Client: The target is an HPt domain-containing protein from Desulfomicrobium: MMSQSQTLDVEEALRRFNGNMAMFSKLLKRFVEINSNIEEKTAQIVSSGKSEEIFIFFHSIKGGFGNLSAKNLYEKTIVLESFARSGDLESIKKELPSFYDLYDQLKIAVADLEKSNS

The starting nanobody, numbered sequentially, is: QVQLQESGGGLVQAGGSLRLSCVASGRTDDITARVWFRQAPGKERKFVAAIGDTITHYAESVKGRFTISRDNAKNTVHLQMNSLKPEDTAVYYCHSDLYNSDDDYWGKGTQVTVSS

Modelled complex:
């Protein structure tokens, strides 16, 4: 229960959307649809070994997680982004399994929210 | 408009300890994870440690020797550095993003010098 707000802070997001749950739910659904292959995209960009491109990738998805109030993914991408800034590819690769687990949790939270609104 | 100010640097012998602080002021409600980086002369800035609501993370080179902590009442993050080595010599910078913004902030840095 407590970890669910770290996965997706619906109350914080609704404050930003002036209570508009329908708009927030559409944004969540669109994000997950657009990023359905995020694990494949992440693996490809990390395997490139190009720290600048890896930084840009994590910087971009960090913004997306922030817009969704996905706090644990947001903070996780801060760490991944920081490793990219340092050129530390080994640490990035080590952290990818937990990043994927957090994203799977987000997908479940979005599906659960969709059921509640249907 | 956030300001980050580091303190606690200095000269210490190898094996010694220092405690760095990073105080945040201004619009601090939206500050996210605080990250320590360090930069040795002629080198790029390197990640040292990070702390946030859901993370605590260390670079491999400092695990077991450095401890990051925070005091939210004072908007302060600390870096306790034990068993210091000459290769820890660097300017240490505090960094943070603002949540839901492209803005990020760096402190001026604090010098740590570890003599053999």
């Amino acid at each position: 229960m407590m970890s669910q707000s770290q996965t997706l802070d619906v109350e914080e997001a609704l404050r930003r959307f002036n209570g508009n749950m329908a708009m927030f739910s559409k944004l969540l659904k669109r994000f997950v649809e657009i990023n359905s292959n995020i694990e494949e995209k992440t693996a490809q960009i990390v395997s490139s070994g190009k720290s600048e491109e890896i930084f840009i990738f994590f910087h971009s998805i960090k913004g997306g997680f922030g817009n969704l109030s996905a706090k644990n993914l947001y903070e996780k991408t801060i760490v991944l982004e920081s490793f990219a800034r340092s050129g530390d590819l080994e640490s990035i690769k080590k952290e990818l399994p937990s990043f994927y687990d957090l994203y799977d949790q987000l997908k479940i939270a979005v599906a659960d929210l969709e059921k509640s609104n249907s | 408009q956030v300001q980050l100010q580091e303190s606690g640097g200095g000269l210490v012998q190898a094996g010694g300890s220092l405690r760095l602080s990073c105080v945040a002021s201004g619009r601090t409600d939206d500050i996210t994870a605080r990250v320590w980086f360090r930069q040795a002369p002629g080198k790029e800035r390197k990640f040292v440690a990070a702390i946030g609501d859901t993370i605590t993370h260390y670079a491999e080179s400092v695990k077991g020797r450095f401890t990051i902590s925070r005091d939210n009442a004072k908007n302060t993050v600390h870096l306790q550095m034990n068993s210091l080595k000459p290769e820890d010599t660097a300017v240490y910078y505090c960094h943070s993003d603002l949540y839901n913004s492209d803005d990020d902030y760096w402190g001026k840095g604090t010098q740590v010098t570890v003599s053999s």

Consultant: All structures and binding changes here are computed predictions, not measurements.

Client: Does G52P compromise binding relative to the starting design?

Consultant: Yes, severely, in the prediction. G52 in CDR2 only grazes the target's E75, and with proline the model finds no convincing complex. The rigid ring may distort the neighboring backbone, which hydrogen-bonds to E75. The starting design remains our reference, the best so far.

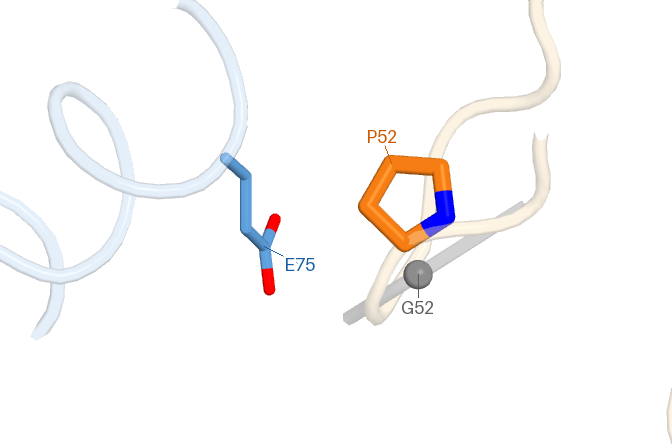
G52P near target E75, with the old side chain gray, the new one orange and target residues blue. Dashes in these pictures mark polar contacts in a single prediction; a bond that most other predictions lack is treated as absent in the text.

Client: Does the L98R/Y99R mutant retain less affinity than the reference?

Consultant: No, it is predicted to hold more, and becomes the reference. In CDR3, R99 keeps the tyrosine's packing against target G66 and Y74, adding a salt bridge to E12 and a hydrogen bond to the G66 backbone, despite the target's positive R16 nearby. Position 98 just brushes Y74 either way, so R99 is the likelier contributor, though binder D104 also gains a salt bridge to target R85.

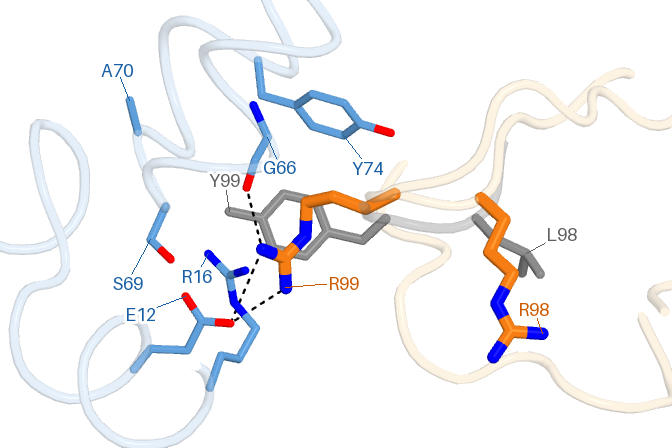
L98R/Y99R with target E12, R16, G66 and Y74.

Client: True or false: V35S/D53N/I55F strengthens binding.

Consultant: False; predicted binding gets much weaker. In the reference, CDR1's V35 lightly touches target I78 and S82, while in CDR2, D53 pairs with target K71 and I55 lies against E75. The mutant has no reliable placement, so the cause is unclear.

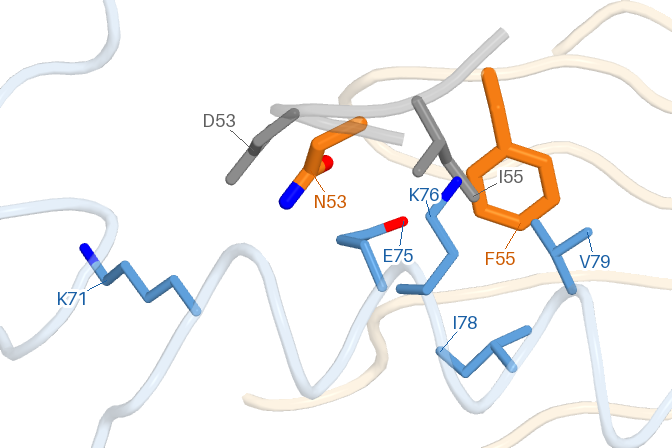
D53N and I55F with target K71, E75 and V79.

Client: Does T32K/D97Y make a better or a worse binder?

Consultant: A far worse one, by prediction. CDR1's T32 trades its hydrogen bond to target E75 for lysine packing on Y74. In CDR3, Y97 contacts target K62, I78 and E81 but gives up the aspartate's salt bridge to K62. The added bulk may not repay those lost polar bonds.

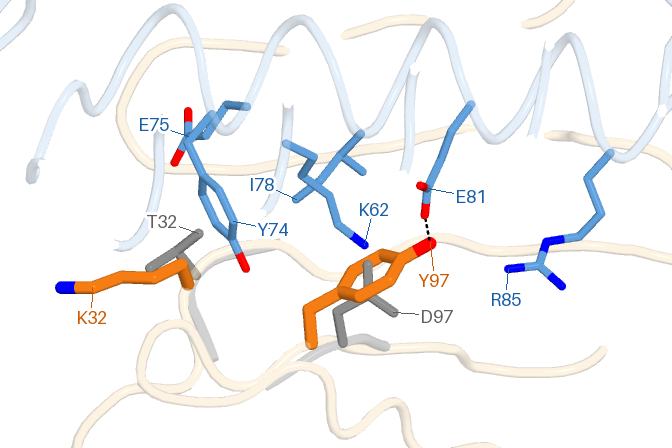
T32K/D97Y with target K62, Y74, E75 and E81.

Client: With T32P/D53N/D97Q, is the complex more or less stable?

Consultant: Much less stable, in the model. P32 rests on target Y74 without the bond to E75, N53 loses the salt bridge to K71, and Q97 offers K62 only a hydrogen bond. Any of these losses, or proline's stiffness, could contribute.

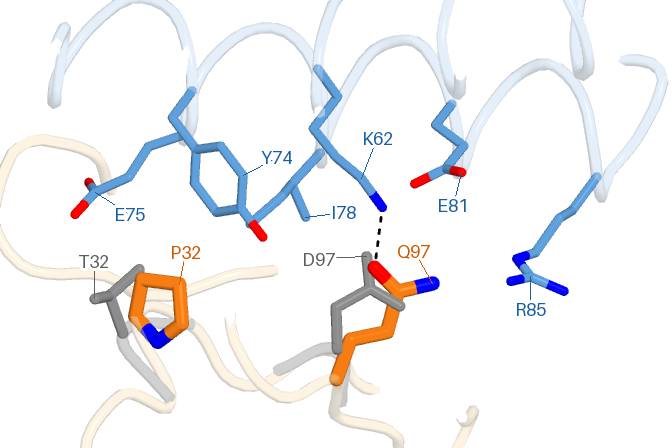
T32P and D97Q with target K62, Y74 and E75.

Client: Is binding impaired by D53E/R99H/D102F?

Consultant: Yes, it is predicted to be badly impaired. E53 preserves the salt bridge to target K71, and CDR3's position 102 goes from skimming target H59 to no consistent contact. H99, shorter than arginine and mostly neutral, loses target E12 and Y74, making it the main suspect.

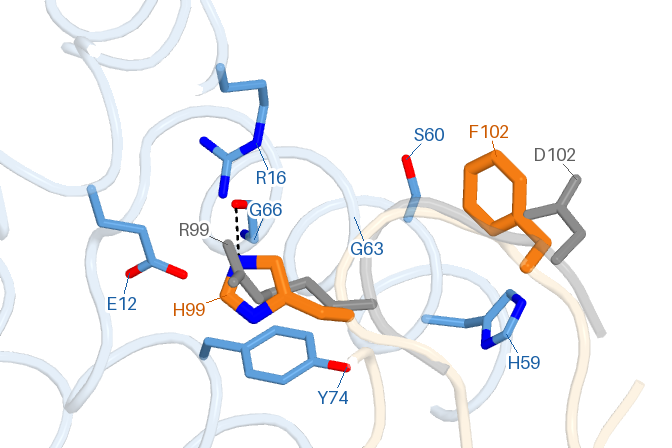
R99H and D102F with target E12, H59, G66 and Y74.

Client: Does T54R/I55N/H57I compromise binding?

Consultant: Yes, the predicted loss is large. These CDR2 residues normally grip a helical stretch of the target: T54 and I55 hydrogen-bond to E75, while H57 touches V79 and bonds to E95. Changing all three leaves no trustworthy pose from which to assign blame.

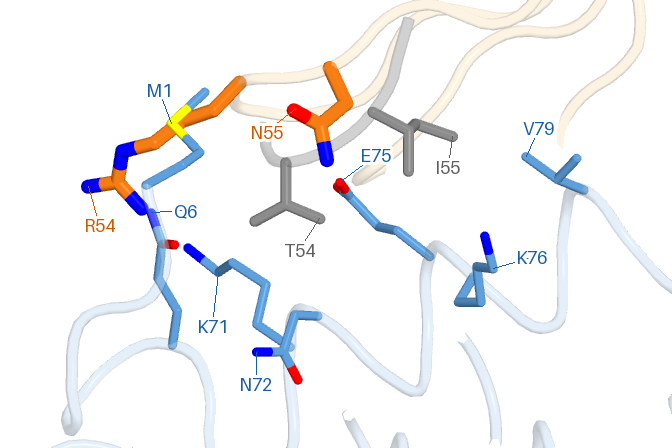
T54R and I55N, overlaid on the reference pose, with target Q6, N72 and E75.

Client: Does the D53R/T54I/D104E mutant retain less affinity?

Consultant: No, its computed affinity is about the same, so the reference stays. R53 faces target K71 with a like charge instead of a salt bridge. I54 loses threonine's side-chain hydrogen bond to target E75 but packs against it, and CDR3's E104 keeps the bridge to R85. Gains and losses may cancel.

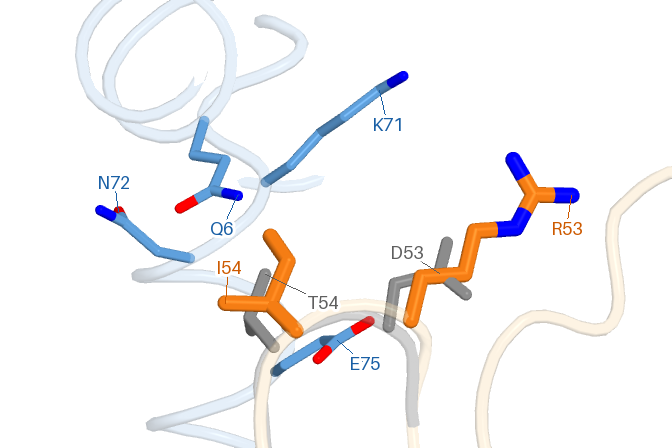
D53R and T54I with target Q6, K71, N72 and E75.

Client: True or false: N100F strengthens binding.

Consultant: True, predicted binding improves, and this becomes the reference. N100 in CDR3 hardly reaches target R16, G66 and N67, whereas phenylalanine packs against all three. A flat aromatic ring plausibly suits the exposed backbone at glycine and the flat end of arginine.

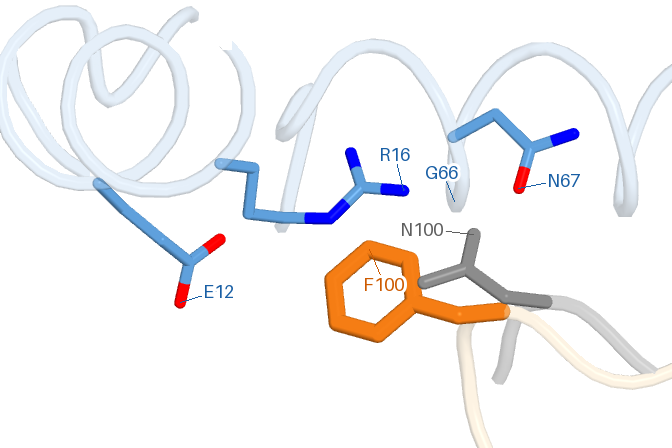
N100F with target R16, G66 and N67.

Client: Is D53G/R98K/F100I a better or a worse binder?

Consultant: Far worse, the model says. G53 keeps its backbone bond to target E75, and K98 is as peripheral as the arginine was. I100 holds R16 but loses G66 and N67. That smaller footprint may matter, as may a floppier CDR2.

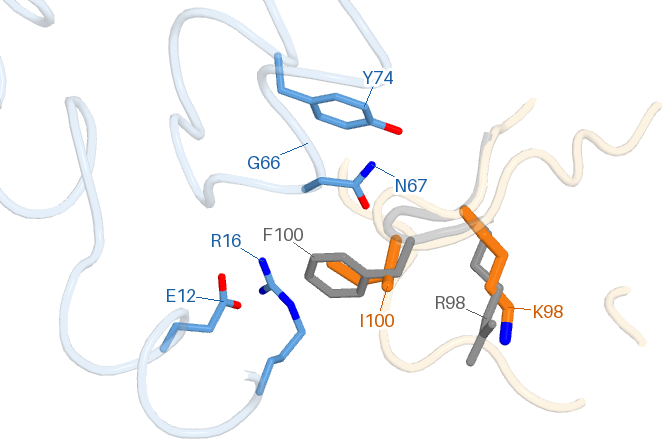
R98K and F100I with target R16, G66, N67 and Y74.

Client: Would T54D/R99A make the complex more or less stable?

Consultant: Much less stable, in the prediction, with no credible pose. Aspartate would put a negative charge beside target E75, where threonine made a hydrogen bond, and alanine cannot reproduce R99's salt bridge to E12. Either could be responsible.

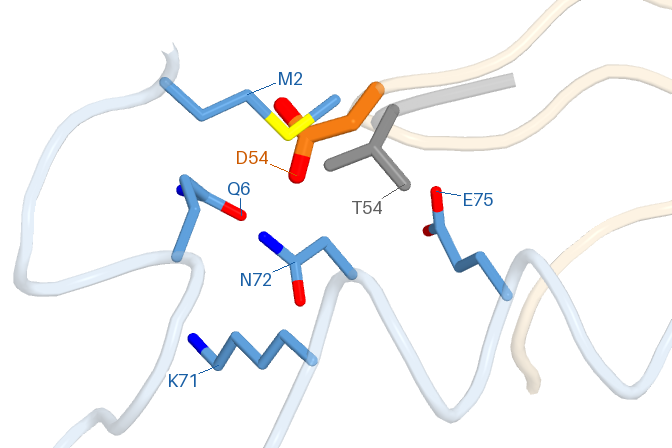
T54D with target Q6, K71, N72 and E75.

Client: Is binding impaired by A33V/T54I/D104E?

Consultant: Not at all; it is predicted to be enhanced, and all three carry forward into the reference. In CDR1, valine packs against target E75 and I78, which alanine scarcely reached. I54 adds packing on K71 and E75 while keeping its backbone bond, and E104 still pairs with R85. Fuller nonpolar contact around E75 is a reasonable explanation, though no substitution is isolated.

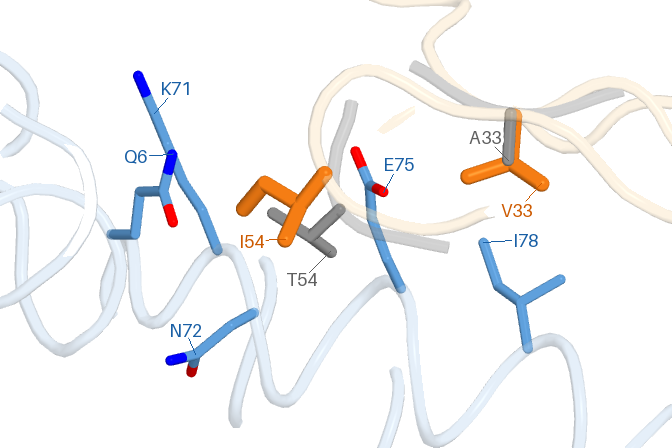
A33V and T54I with target K71, N72, E75 and I78.

Client: Does I55H/F100L compromise binding?

Consultant: Yes, predicted binding is weaker, and the reference stands. H55 keeps the backbone bond to target E75, but its packing shifts from E75 to N72. L100 touches R16 without covering G66 or N67. Both loops give up a contact, so either might explain it.

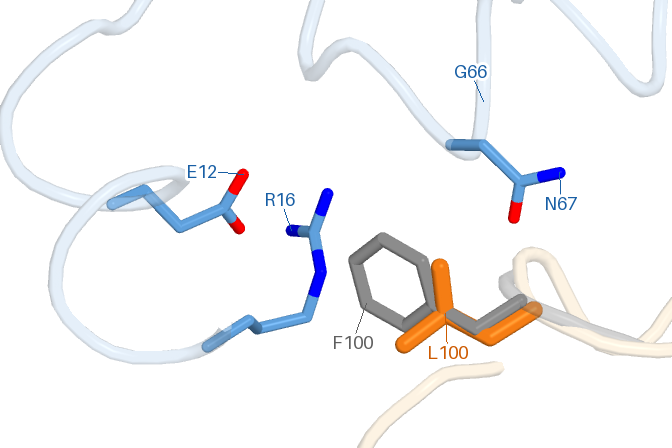
F100L with target R16, G66 and N67.

Client: Does the H57I/R99V/D102L mutant retain less affinity?

Consultant: Yes, far less by prediction. I57 covers target V79, F83 and E95 as histidine did, and position 102 stays marginal near H59. V99 contacts target G66 and Y74 but cannot pair with E12, and binder F100 slips off N67. Losing the arginine is the likeliest cause.

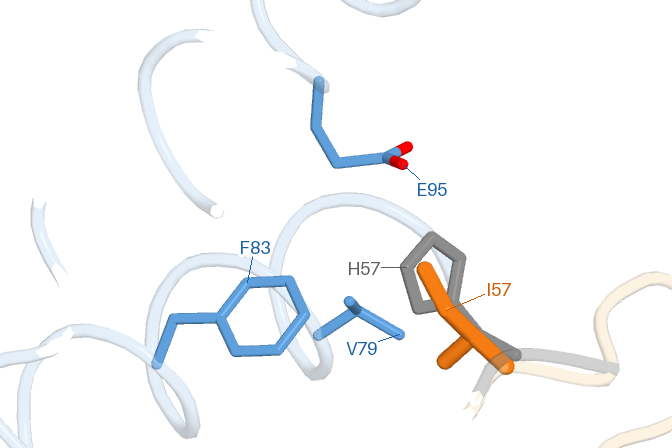
H57I with target V79, F83 and E95.

Client: True or false: D97N/F100L strengthens binding.

Consultant: False; predicted binding is essentially unchanged, so we keep the reference. N97 replaces the salt bridge to target K62 with a hydrogen bond and removes a repulsion from E81. L100 again loses G66 and N67, while binder R99 moves onto G66. So neither D97's charge nor F100's ring looks indispensable, and I55H becomes more suspect in the earlier pair.

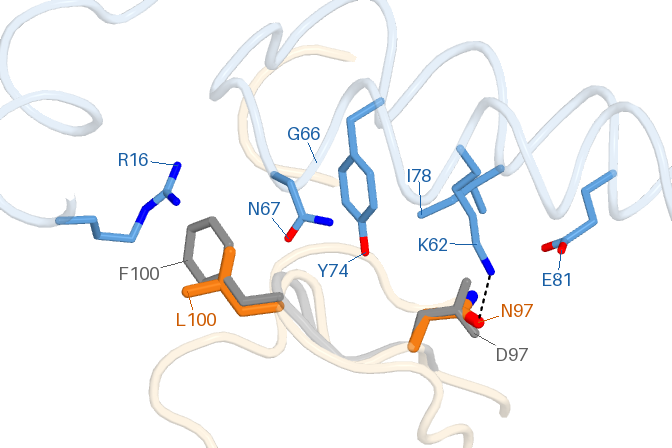
D97N/F100L with target R16, K62, G66 and E81.

Client: Does D53K give a better or a worse binder?

Consultant: Neither; it is predicted to be comparable, and is not kept. In this reference D53 has no salt bridge to target K71, and lysine preserves its backbone bond to E75. Since reversing the charge changes little, the backbone seems to do the work here.

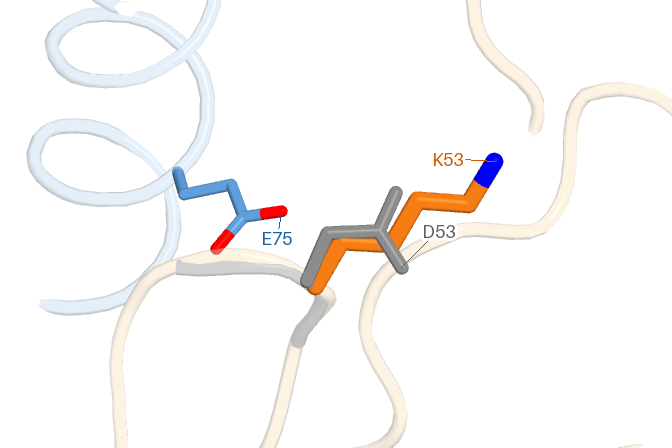
D53K with target E75.

Client: With V33D/R99E, is the complex more or less stable?

Consultant: Far less stable, as modelled. D33 still contacts target E75 and I78, but sets an acid against an acid. E99 loses the bridge to E12 and only skims G66 and Y74. Both negative charges probably suit these spots poorly.

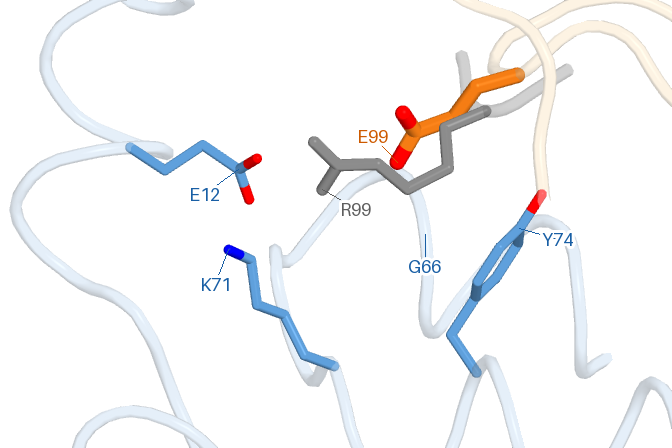
R99E with target E12, G66, K71 and Y74.

Client: Which design is best overall?

Consultant: The one carrying A33V/T54I/L98R/Y99R/N100F/D104E, predicted to bind far better than the start, with a confidently modelled interface: QVQLQESGGGLVQAGGSLRLSCVASGRTDDITVRVWFRQAPGKERKFVAAIGDIITHYAESVKGRFTISRDNAKNTVHLQMNSLKPEDTAVYYCHSDRRFSDDEYWGKGTQVTVSS

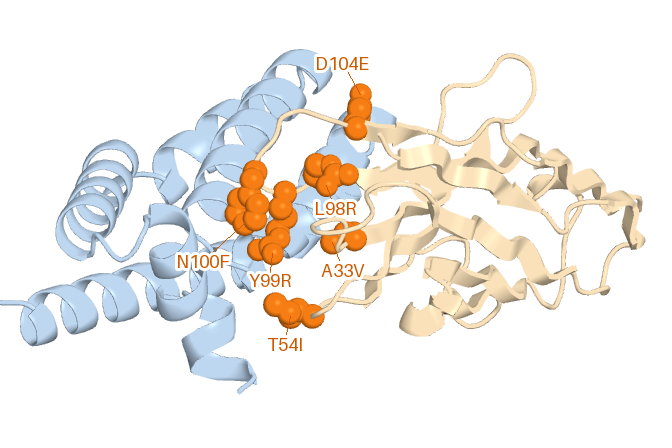
The final complex, with the target pale blue, the binder pale orange and the changed side chains as orange spheres.

Client: What does this target want from a binder?

Consultant: The predictions favor a CDR2 backbone at 53 to 55 that hydrogen-bonds to target E75, surrounded by branched nonpolar side chains: V33, I54 and I55. In CDR3 they favor arginine at 99 to reach target E12, and phenylalanine at 100 over R16, G66 and N67. Position 97 suits a small polar partner for target K62, and 104 an acid for R85. Binder H57 covers target V79, F83 and E95, while framework F37, K46, F47 and W106 hold the stretch from S82 to S86, and binder E60 pairs with target K94.

They argue against proline at 52, acids at 33 or 54, larger residues at 97, and replacing R99. Only the proline warning rests on a single substitution; the rest are inferred from combined mutants.